Researcher: The target is a DUF4440 domain-containing protein from an Acidobacteriota bacterium.

Target sequence: MPRILSWRQRSRREYVGKENDRTQAGQGRCETHFSRTGAGCGVNPLSADKRFFNALIASDTQVLGRILTDDFILIDVMSGSEITKPAFLAAIGSGQVKFKAIEPADNRVRLYQTTAIITGRTQMNGRLGDAPFTSNSRYTHVFVSQQNEWRLATAQGTPIAATTG

Starting binder sequence: DEDDIVDRIVNEILADFLAFMDRLFEDDDGDDPDYSSRRLSRFAEETKSEYKDELREYFSDDDAEEIIEELLEEVARILALLYI

A model of the two together, with the target as the first chain:
């Protein structure tokens, strides 16, 4: 029983990650960022989805926590399990996945009053543990409007083969 | 120490997964609708068996069983991020 607790303490590396975030590429110090200040609150669903991808690249669990609804789930297509918001944030905070780039494409937004369904495709690259990775996904993100913000309620992606780069 | 062993195993499983996905996409010709599901199940069973045996070199049988179960749940959550 006690050895399982050391695992949970590793998940709490969020504090260390936050300190490291101050000095790493996730600062978003692009000198030409004129539109980013307007995208802080997801005024439309597509800009909210971009904020989500940017927060993933930054490993910013505080921003992710504001973007996700309290009852957010990620459906794991490999097992079909539901991953809750706390588990998702702990996985990001562990540092075992570090996204370098996330390239969305072929986005389609369908609006139903306070619900938005975004489908699209991503190519992602970064590090998985100590190894570089590239992955491709055909994804669905469902956003809901809460208190004039588009918040991510559900995510699911289907693994797909790489396209020629 | 014990944390180093678990960290090493986590990193090995993550690397094994990347190699597995490369082979999966290379080998899939699209003729078998259950191919990916069957290969994923086999990968999961082989990974669990292999690394549980390795954990038994360092931990009691009961502890190794608990560690591998929790470790694989954490790894699965990490791997789900690759396709979000």
């Amino acid at each position: 029983m006690p050895r399982i607790l050391s695992w949970r303490q590793r998940s709490r590396r969020e504090y260390v990650g936050k300190e490291n975030d101050r000095t790493q590429a996730g600062q978003g110090r692009c000198e030409t960022h004129f539109s980013r200040t307007g995208a802080g609150c997801g005024v439309n669903p597509l800009s909210a989805d971009k904020r989500f991808f940017n927060a993933l690249i930054a490993s910013d669990t505080q921003v992710l926590g504001r973007i996700l609804t309290d009852d957010f789930i990620l459906i794991d297509v490999m097992s079909g399990s539901e991953i809750t918001k706390p588990a998702f944030l702990a996985a990001i905070g562990s540092g075992q996945v570090k996204f370098k780039a996330i390239e969305p494409a072929d986005n389609r937004v369908r609006l139903y009053q306070t619900t938005a369904i975004i489908t699209g495709r991503t190519q992602m690259n970064g590090r998985l543990g100590d190894a570089p990775f590239t992955s491709n996904s055909r994804y669905t993100h469902v956003f809901v409007s809460q208190q004039n913000e588009w918040r991510l309620a559900t995510a699911q992606g289907t693994p797909i083969a790489a396209t020629t780069g | 120490d014990e944390d180093d062993i678990v960290d090493r195993i986590v990193n090995e499983i993550l690397a094994d997964f990347l190699a597995f996905m490369d082979r999966l996409f290379e080998d899939d010709d699209g003729d078998d609708p259950d191919y990916s599901s069957r290969r994923l199940s086999r990968f999961a069973e082989e990974t669990k068996s292999e690394y549980k045996d390795e954990l038994r070199e360092y931990f009691s049988d009961d502890d190794a069983e608990e560690i591998i179960e929790e470790l694989l749940e954490e790894v699965a959550r990490i791997l789900a991020l690759l396709y979000i």

Modeller: Nothing here is measured in a lab; the structures and the effect of each edit are computer predictions.

Researcher: With phenylalanine in place of Val6 in the binder's first helix, would binding suffer?

Modeller: No, it is predicted to hold steady. Valine rests against the target's Trp7, and the larger ring keeps that contact while also reaching Arg8. The extra bulk brings no clear benefit, so the parent sequence keeps valine.

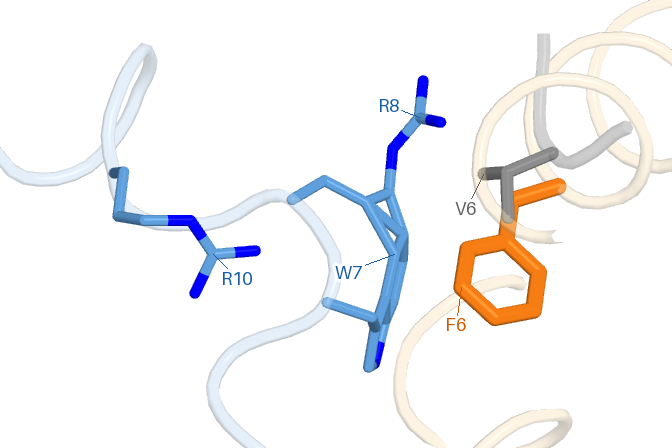
Phenylalanine in place of Val6 near target Trp7, Arg8 and Arg10, with the old side chain gray, the new one orange and target residues blue. These views use one predicted model apiece and draw its polar contacts as dashes; the text follows the consensus of the predictions, so the two can differ.

Researcher: Does asparagine in place of the binder's Asp7 enhance binding?

Modeller: No, predicted binding is unaltered, and the edit is dropped. Aspartate forms a salt bridge with the target's Arg10, whereas neutral asparagine only grazes the target's Gln96. That charge pair therefore seems dispensable.

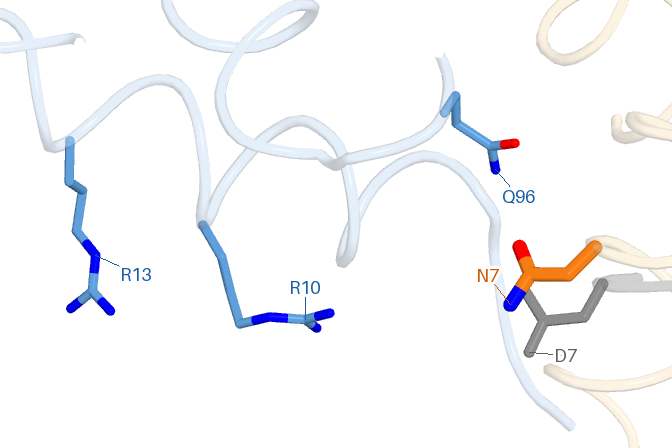
Asparagine in place of Asp7, with target Arg10, Arg13 and Gln96.

Researcher: True or false: glutamine in place of Asn11, leucine in place of Ile78 and aspartate in place of Tyr83 together weaken the binder.

Modeller: False; its predicted binding barely shifts. The longer Gln11 hydrogen-bonds to the target's Gln96 and Asp130 backbone, and Leu78 adds contact with the target's Ala91. Asp83 gives up tyrosine's packing against the target's Ser135 and Ser137 but retains the backbone hydrogen bond to Ser137. Gains and losses may cancel, and the parent sequence stands.

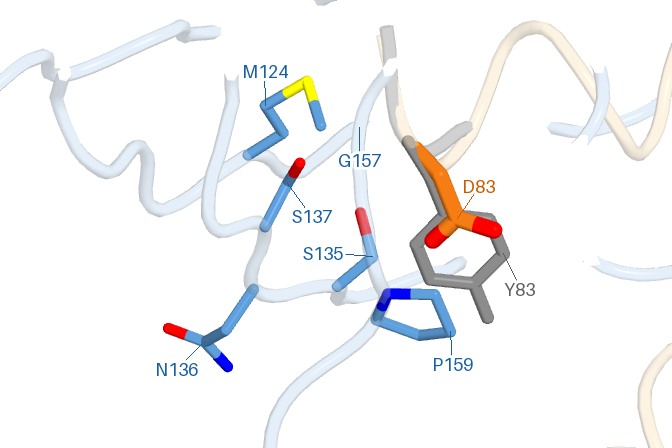
Aspartate in place of Tyr83, with target Ser135, Ser137 and Pro159.

Researcher: Does the binder attach better with methionine in place of Glu66, serine in place of Ile78 and phenylalanine in place of Leu81, all in its third helix?

Modeller: No, it is predicted to attach less well, so none is kept. Met66 loses glutamate's contact with the target's Met1, and small, polar Ser78 gives up isoleucine's packing on the target's Gln96 and Val97. Phe81 stays in leucine's hydrophobic pocket, formed by the target's Phe88, Ala91, Ile92 and Val97, and reaches Phe99 too. Lost packing or a crowded pocket could be responsible.

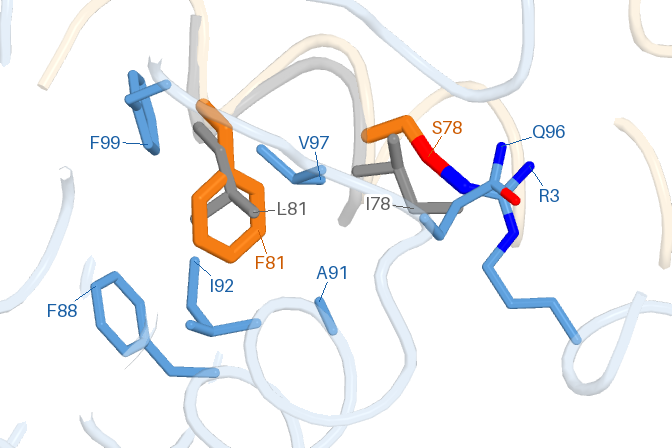
Phenylalanine in place of Leu81 and serine in place of Ile78, with target Phe88, Ile92, Gln96 and Val97.

Researcher: Suppose the binder has tryptophan in place of Phe17, aspartate in place of Phe59 and phenylalanine in place of Leu79. Is it a poorer binder?

Modeller: Yes, a poorer one in the prediction, and the variant is set aside. Trp17 still lies against the target's Met78, but Asp59 loses the ring's contact with the target's Arg3. Phe79 trades the target's Leu128 for Met78, and the binder's Leu82 also leaves Leu128. Uncovering that hydrophobic side chain plausibly contributes.

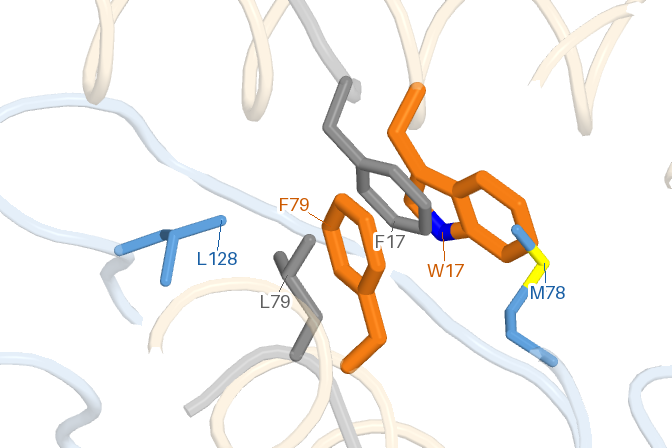
Phenylalanine in place of Leu79 and tryptophan in place of Phe17, with target Met78 and Leu128.

Researcher: Tell me what valine in place of the binder's Ala76 does to affinity.

Modeller: It raises predicted affinity, and Val76 enters the parent sequence. Alanine, in the third helix, only brushes the target's Asp76; valine brushes both Asp76 and Ser79. It may fill a little space at the rim, but such faint contacts do not really explain the gain.

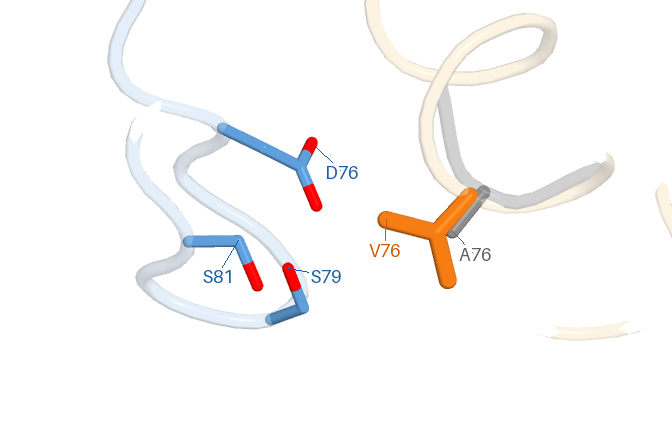
Valine in place of Ala76, with target Asp76, Ser79 and Ser81.

Researcher: With isoleucine in place of Phe17, valine in place of Phe25 and tyrosine in place of Ile84, would binding suffer?

Modeller: Yes, it is predicted to suffer badly, and all three are rejected. The smaller first-helix residues fall short of the target, with Ile17 losing Met78 and Val25 losing Pro159, Ile160 and Ala161. At the binder's tip, Ile84 nestles among the target's Phe52, Leu74, Phe88 and Ala155, its backbone hydrogen-bonded to His141. Bulkier tyrosine shifts toward the target's Leu56, Phe99 and Met124 and loses that bond. Any of these could matter.

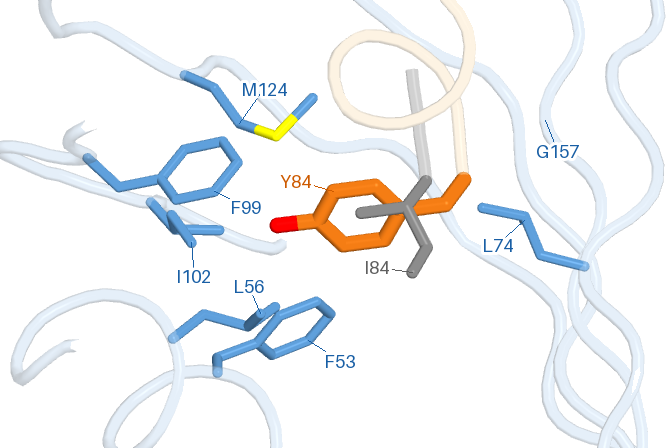
Tyrosine in place of Ile84, with target Phe53, Leu56, Phe99 and Met124.

Researcher: Does the variant with phenylalanine in place of Leu18, isoleucine in place of Met21 and glutamate in place of Arg77 enhance binding?

Modeller: No, it reduces predicted binding and is discarded. Phe18 keeps leucine's partners, the target's Leu128 and Phe133, and Glu77 still touches the target's Ile83. Ile21 even gains packing on the target's Met78 and Pro159. However, the binder's Phe25 slips off the target's Ile160 and Ala161, so the reshaped first helix may sit less well.

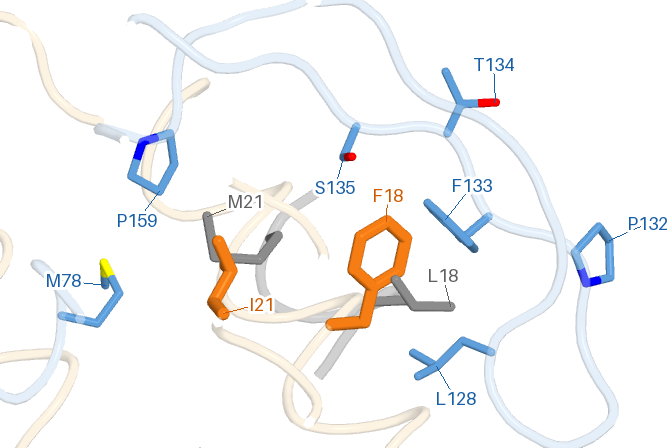
Phenylalanine in place of Leu18 and isoleucine in place of Met21, with target Met78, Leu128, Phe133 and Pro159.

Researcher: True or false: methionine in place of Leu14, glutamate in place of Tyr58 and tryptophan in place of Glu74 make a weaker binder.

Modeller: False, it is predicted to be stronger, and all three join the parent sequence. Met14 covers the target's Leu128 as leucine does, and position 58 has no lasting target contact either way. Glu74 packs only against the target's Trp7, while tryptophan's broad ring also spans Ser11, Ala90, Ala91 and Ser94 and hydrogen-bonds to Gln96. That makes it the likeliest contributor, though no variant isolates it.

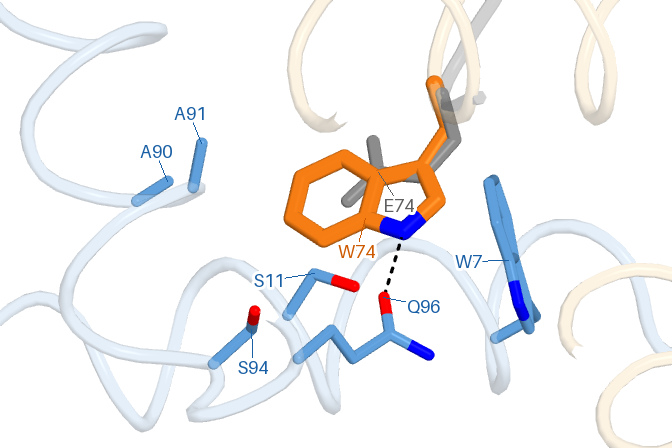
Tryptophan in place of Glu74, with target Trp7, Ala90, Ala91, Ser94 and Gln96.

Researcher: Does the binder attach better with serine in place of Phe17, arginine in place of Asp63 and arginine in place of Leu82?

Modeller: No, it is predicted to attach far less well, so the parent sequence stays. Ser17 cannot reach the target's Met78, and position 63 has no steady partner here before or after. Leu82 sits against the target's Val97, Leu128 and Phe133; arginine loses Val97 and brings a charge to this greasy patch, which is probably costly.

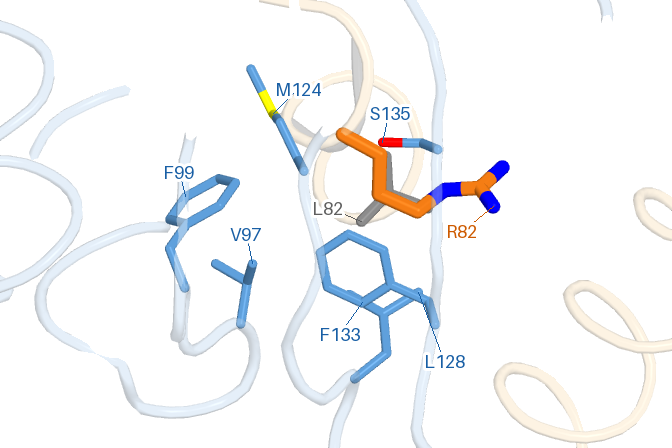
Arginine in place of Leu82, with target Val97, Leu128 and Phe133.

Researcher: Suppose arginine in place of Leu82 comes instead with lysine in place of Phe17 and aspartate in place of Glu70. Is that a poorer binder?

Modeller: Yes, a much poorer one by prediction, and it is not kept. Lys17 loses the target's Met78, Arg82 again loses the target's Val97, and the shorter Asp70 lacks glutamate's salt bridge to the target's Arg8. Both variants also loosen the binder's Met21 and Phe25 from the target. Since positions 17 and 82 change together, their effects cannot be separated.

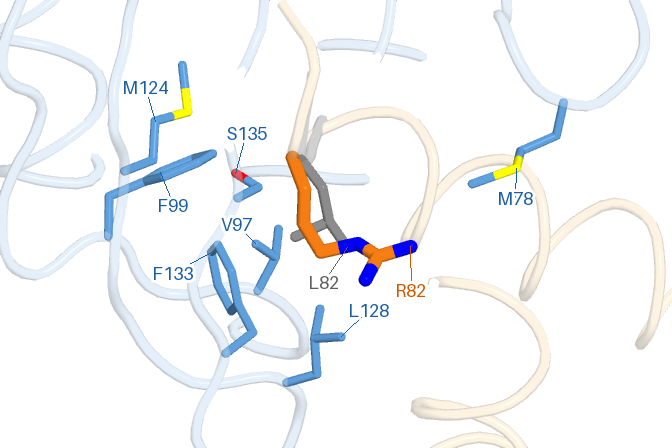
Arginine in place of Leu82, with target Met78, Val97, Leu128 and Phe133.

Researcher: Tell me what isoleucine in place of Phe25, methionine in place of Leu40 and phenylalanine in place of Tyr83 do to affinity.

Modeller: They lower predicted affinity sharply and are dropped. Ile25 still touches the target's Pro159, Ile160 and Ala161, and Met40, in the second helix, still meets the target's Met78. Phe83, lacking the hydroxyl, loses packing on the target's Met78 and Ser137 but keeps its backbone hydrogen bond. These modest changes leave so large a fall unexplained.

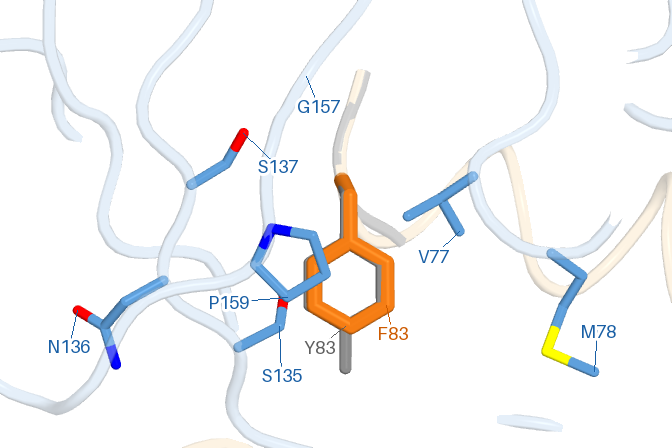
Phenylalanine in place of Tyr83, with target Met78, Ser135, Ser137 and Pro159.

Researcher: With lysine in place of Ile67, serine in place of Glu70 and arginine in place of Glu73, would binding suffer?

Modeller: Yes, predicted binding suffers, and the parent sequence is unchanged. Lys67 gives up packing on the target's Pro2 and Ile4, Ser70 loses the target's Ile4 and the salt bridge to Arg8, and Arg73 finds no partner. The edits also make the third helix more positive beside an arginine-rich stretch of the target, which may cause repulsion.

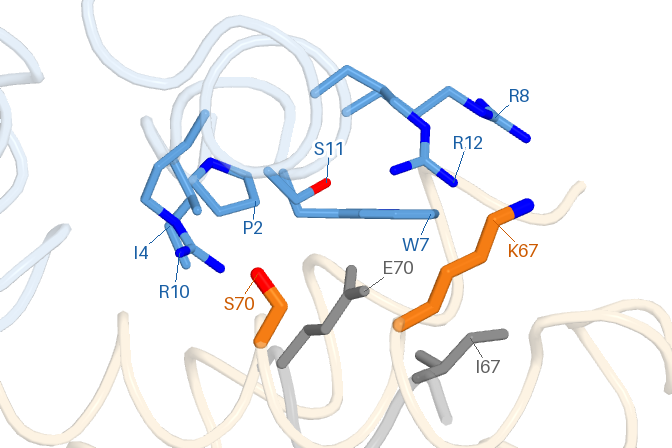
Serine in place of Glu70 and lysine in place of Ile67, with target Pro2, Ile4, Trp7 and Arg8.

Researcher: Does asparagine in place of Tyr83, on its own, enhance binding?

Modeller: No, it reduces predicted binding, so tyrosine stays. Asparagine keeps the target's Pro159 but loses Met78, Ser135 and Ser137, and its backbone bonds to Gly157 instead of Ser137. The binder's Leu82 also leaves the target's Val97 and Leu128. The earlier Asp83 variant holds steady with the Ser137 bond intact, so a shifted binder tip may matter more than the missing ring, though that variant has other edits.

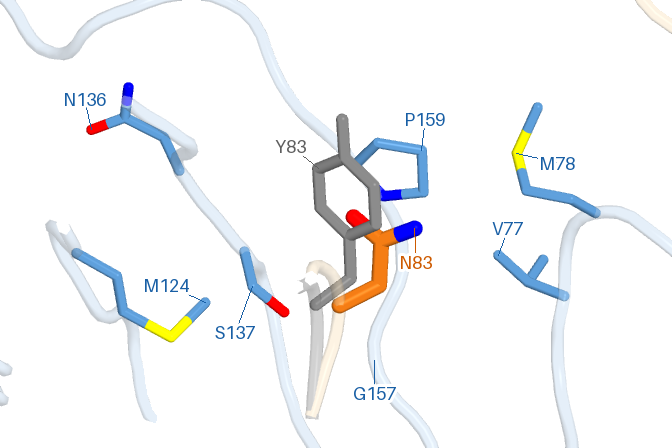
Asparagine in place of Tyr83, with target Met78, Ser137, Gly157 and Pro159.

Researcher: True or false: alanine in place of Asp7, glutamine in place of Asn11 and arginine in place of Ser36 weaken the binder.

Modeller: False, it is predicted to be stronger, and the parent sequence takes all three. Ala7 gives up the seemingly dispensable salt bridge to the target's Arg10. Gln11 packs on the target's Gly129, which asparagine only skims, and hydrogen-bonds to the Asp130 backbone. Where Ser36 has no steady contact, long arginine reaches the target's Pro159 backbone. These bonds may help, but Gln11 also appears in an earlier neutral variant, so credit is uncertain.

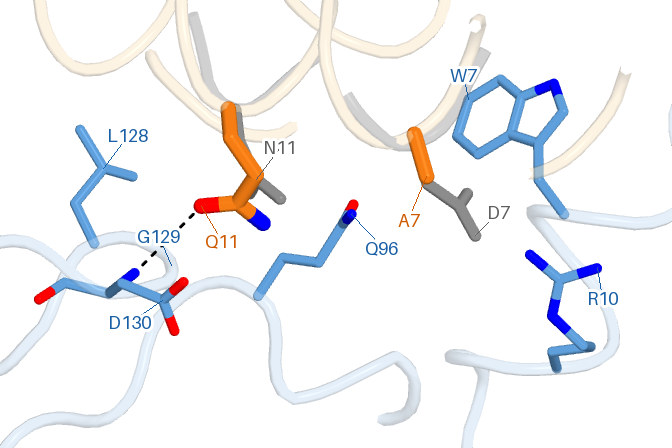
Glutamine in place of Asn11 and alanine in place of Asp7, with target Arg10, Gly129 and Asp130.

Researcher: Does the binder attach better with serine in place of Asp27, asparagine in place of Tyr83 and glutamine in place of Ile84?

Modeller: No, it is predicted to attach less well, and the edits are left out. Position 27 stays clear of the target. Asn83 now hydrogen-bonds to the target's Ser135 and Ser137, but Gln84 retains only Phe52 from isoleucine's pocket, and its backbone bonds to the target's Thr122 instead of His141. New polar bonds apparently do not repay the lost hydrophobic packing.

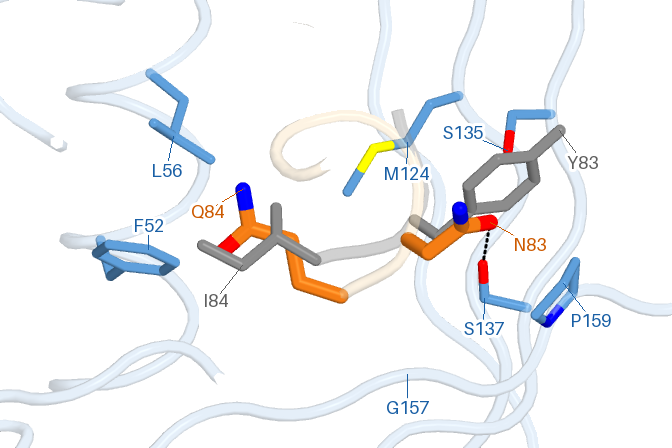
Glutamine in place of Ile84 and asparagine in place of Tyr83, with target Phe52, Ser135 and Ser137.

Researcher: Suppose asparagine in place of Tyr83 and glutamine in place of Ile84 come with phenylalanine in place of Leu40. Is that a poorer binder?

Modeller: Yes, a poorer one in the prediction, so the parent sequence stands. Phe40 adds the target's Ser79 to its Met78 contact, but the binder's Phe17 loses Met78. Asn83 again bonds to both serines. Gln84 keeps the bond to the target's His141 yet packs only on Leu74, suggesting that this bond is no substitute for filling the pocket.

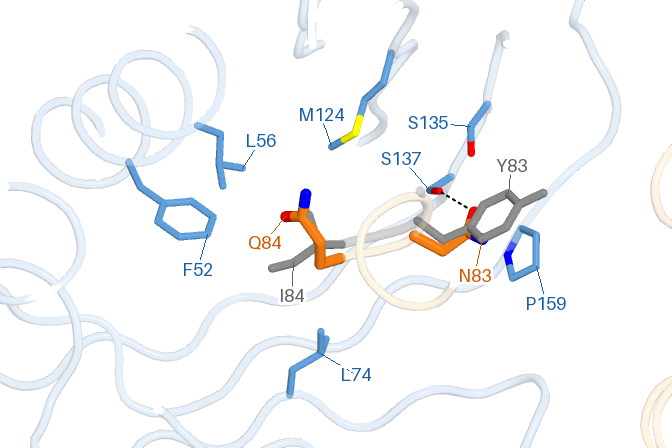
Glutamine in place of Ile84 and asparagine in place of Tyr83, with target Leu74, Ser135 and Ser137.

Researcher: Which design comes out best overall?

Modeller: The one carrying Ala7, Gln11, Met14, Arg36, Glu58, Trp74 and Val76. It is predicted to bind far better than the starting design, with a confidently modelled interface.

Its sequence is: DEDDIVARIVQEIMADFLAFMDRLFEDDDGDDPDYRSRRLSRFAEETKSEYKDELREEFSDDDAEEIIEELLEWVVRILALLYI

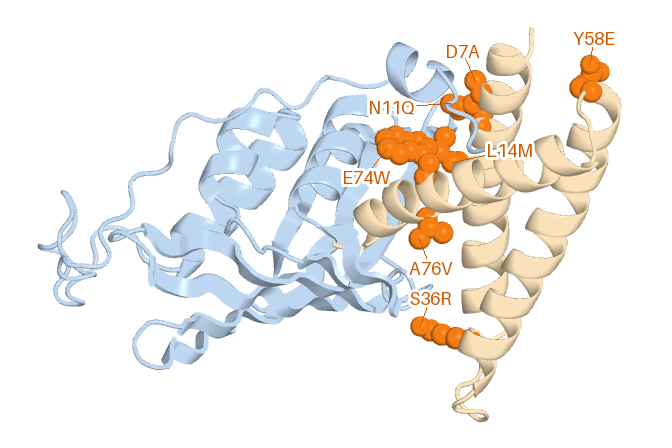
The final complex, with the target pale blue, the binder pale orange and side chains that differ from the start as orange spheres.

Researcher: What does this target want from a binder?

Modeller: The predictions favor a hydrophobic anchor at the binder's tip: Leu81 against the target's Phe88 and Ile92, Leu82 against Val97, Leu128 and Phe133, and Ile84 in the pocket by Phe52 and Leu74. Tyrosine is preferred at binder position 83, and the tip's backbone bonds to the target's Ser135, Ser137 and His141.

Around that anchor, they favor binder rings at 17 and 25, covering the target's Met78 and Pro159 to Ala161, and aliphatic side chains at 14, 18 and 79 over its Leu128. Gains come with tryptophan at 74, valine at 76 and long hydrogen-bond donors at 11 and 36, though only valine is tested alone.

They disfavor variants that shrink those rings, put charge at 82, make 84 polar or bulky, or add positive charge facing the target's arginine-rich first residues. Most of these warnings rest on combined edits, so they apply more firmly to patches than to single positions.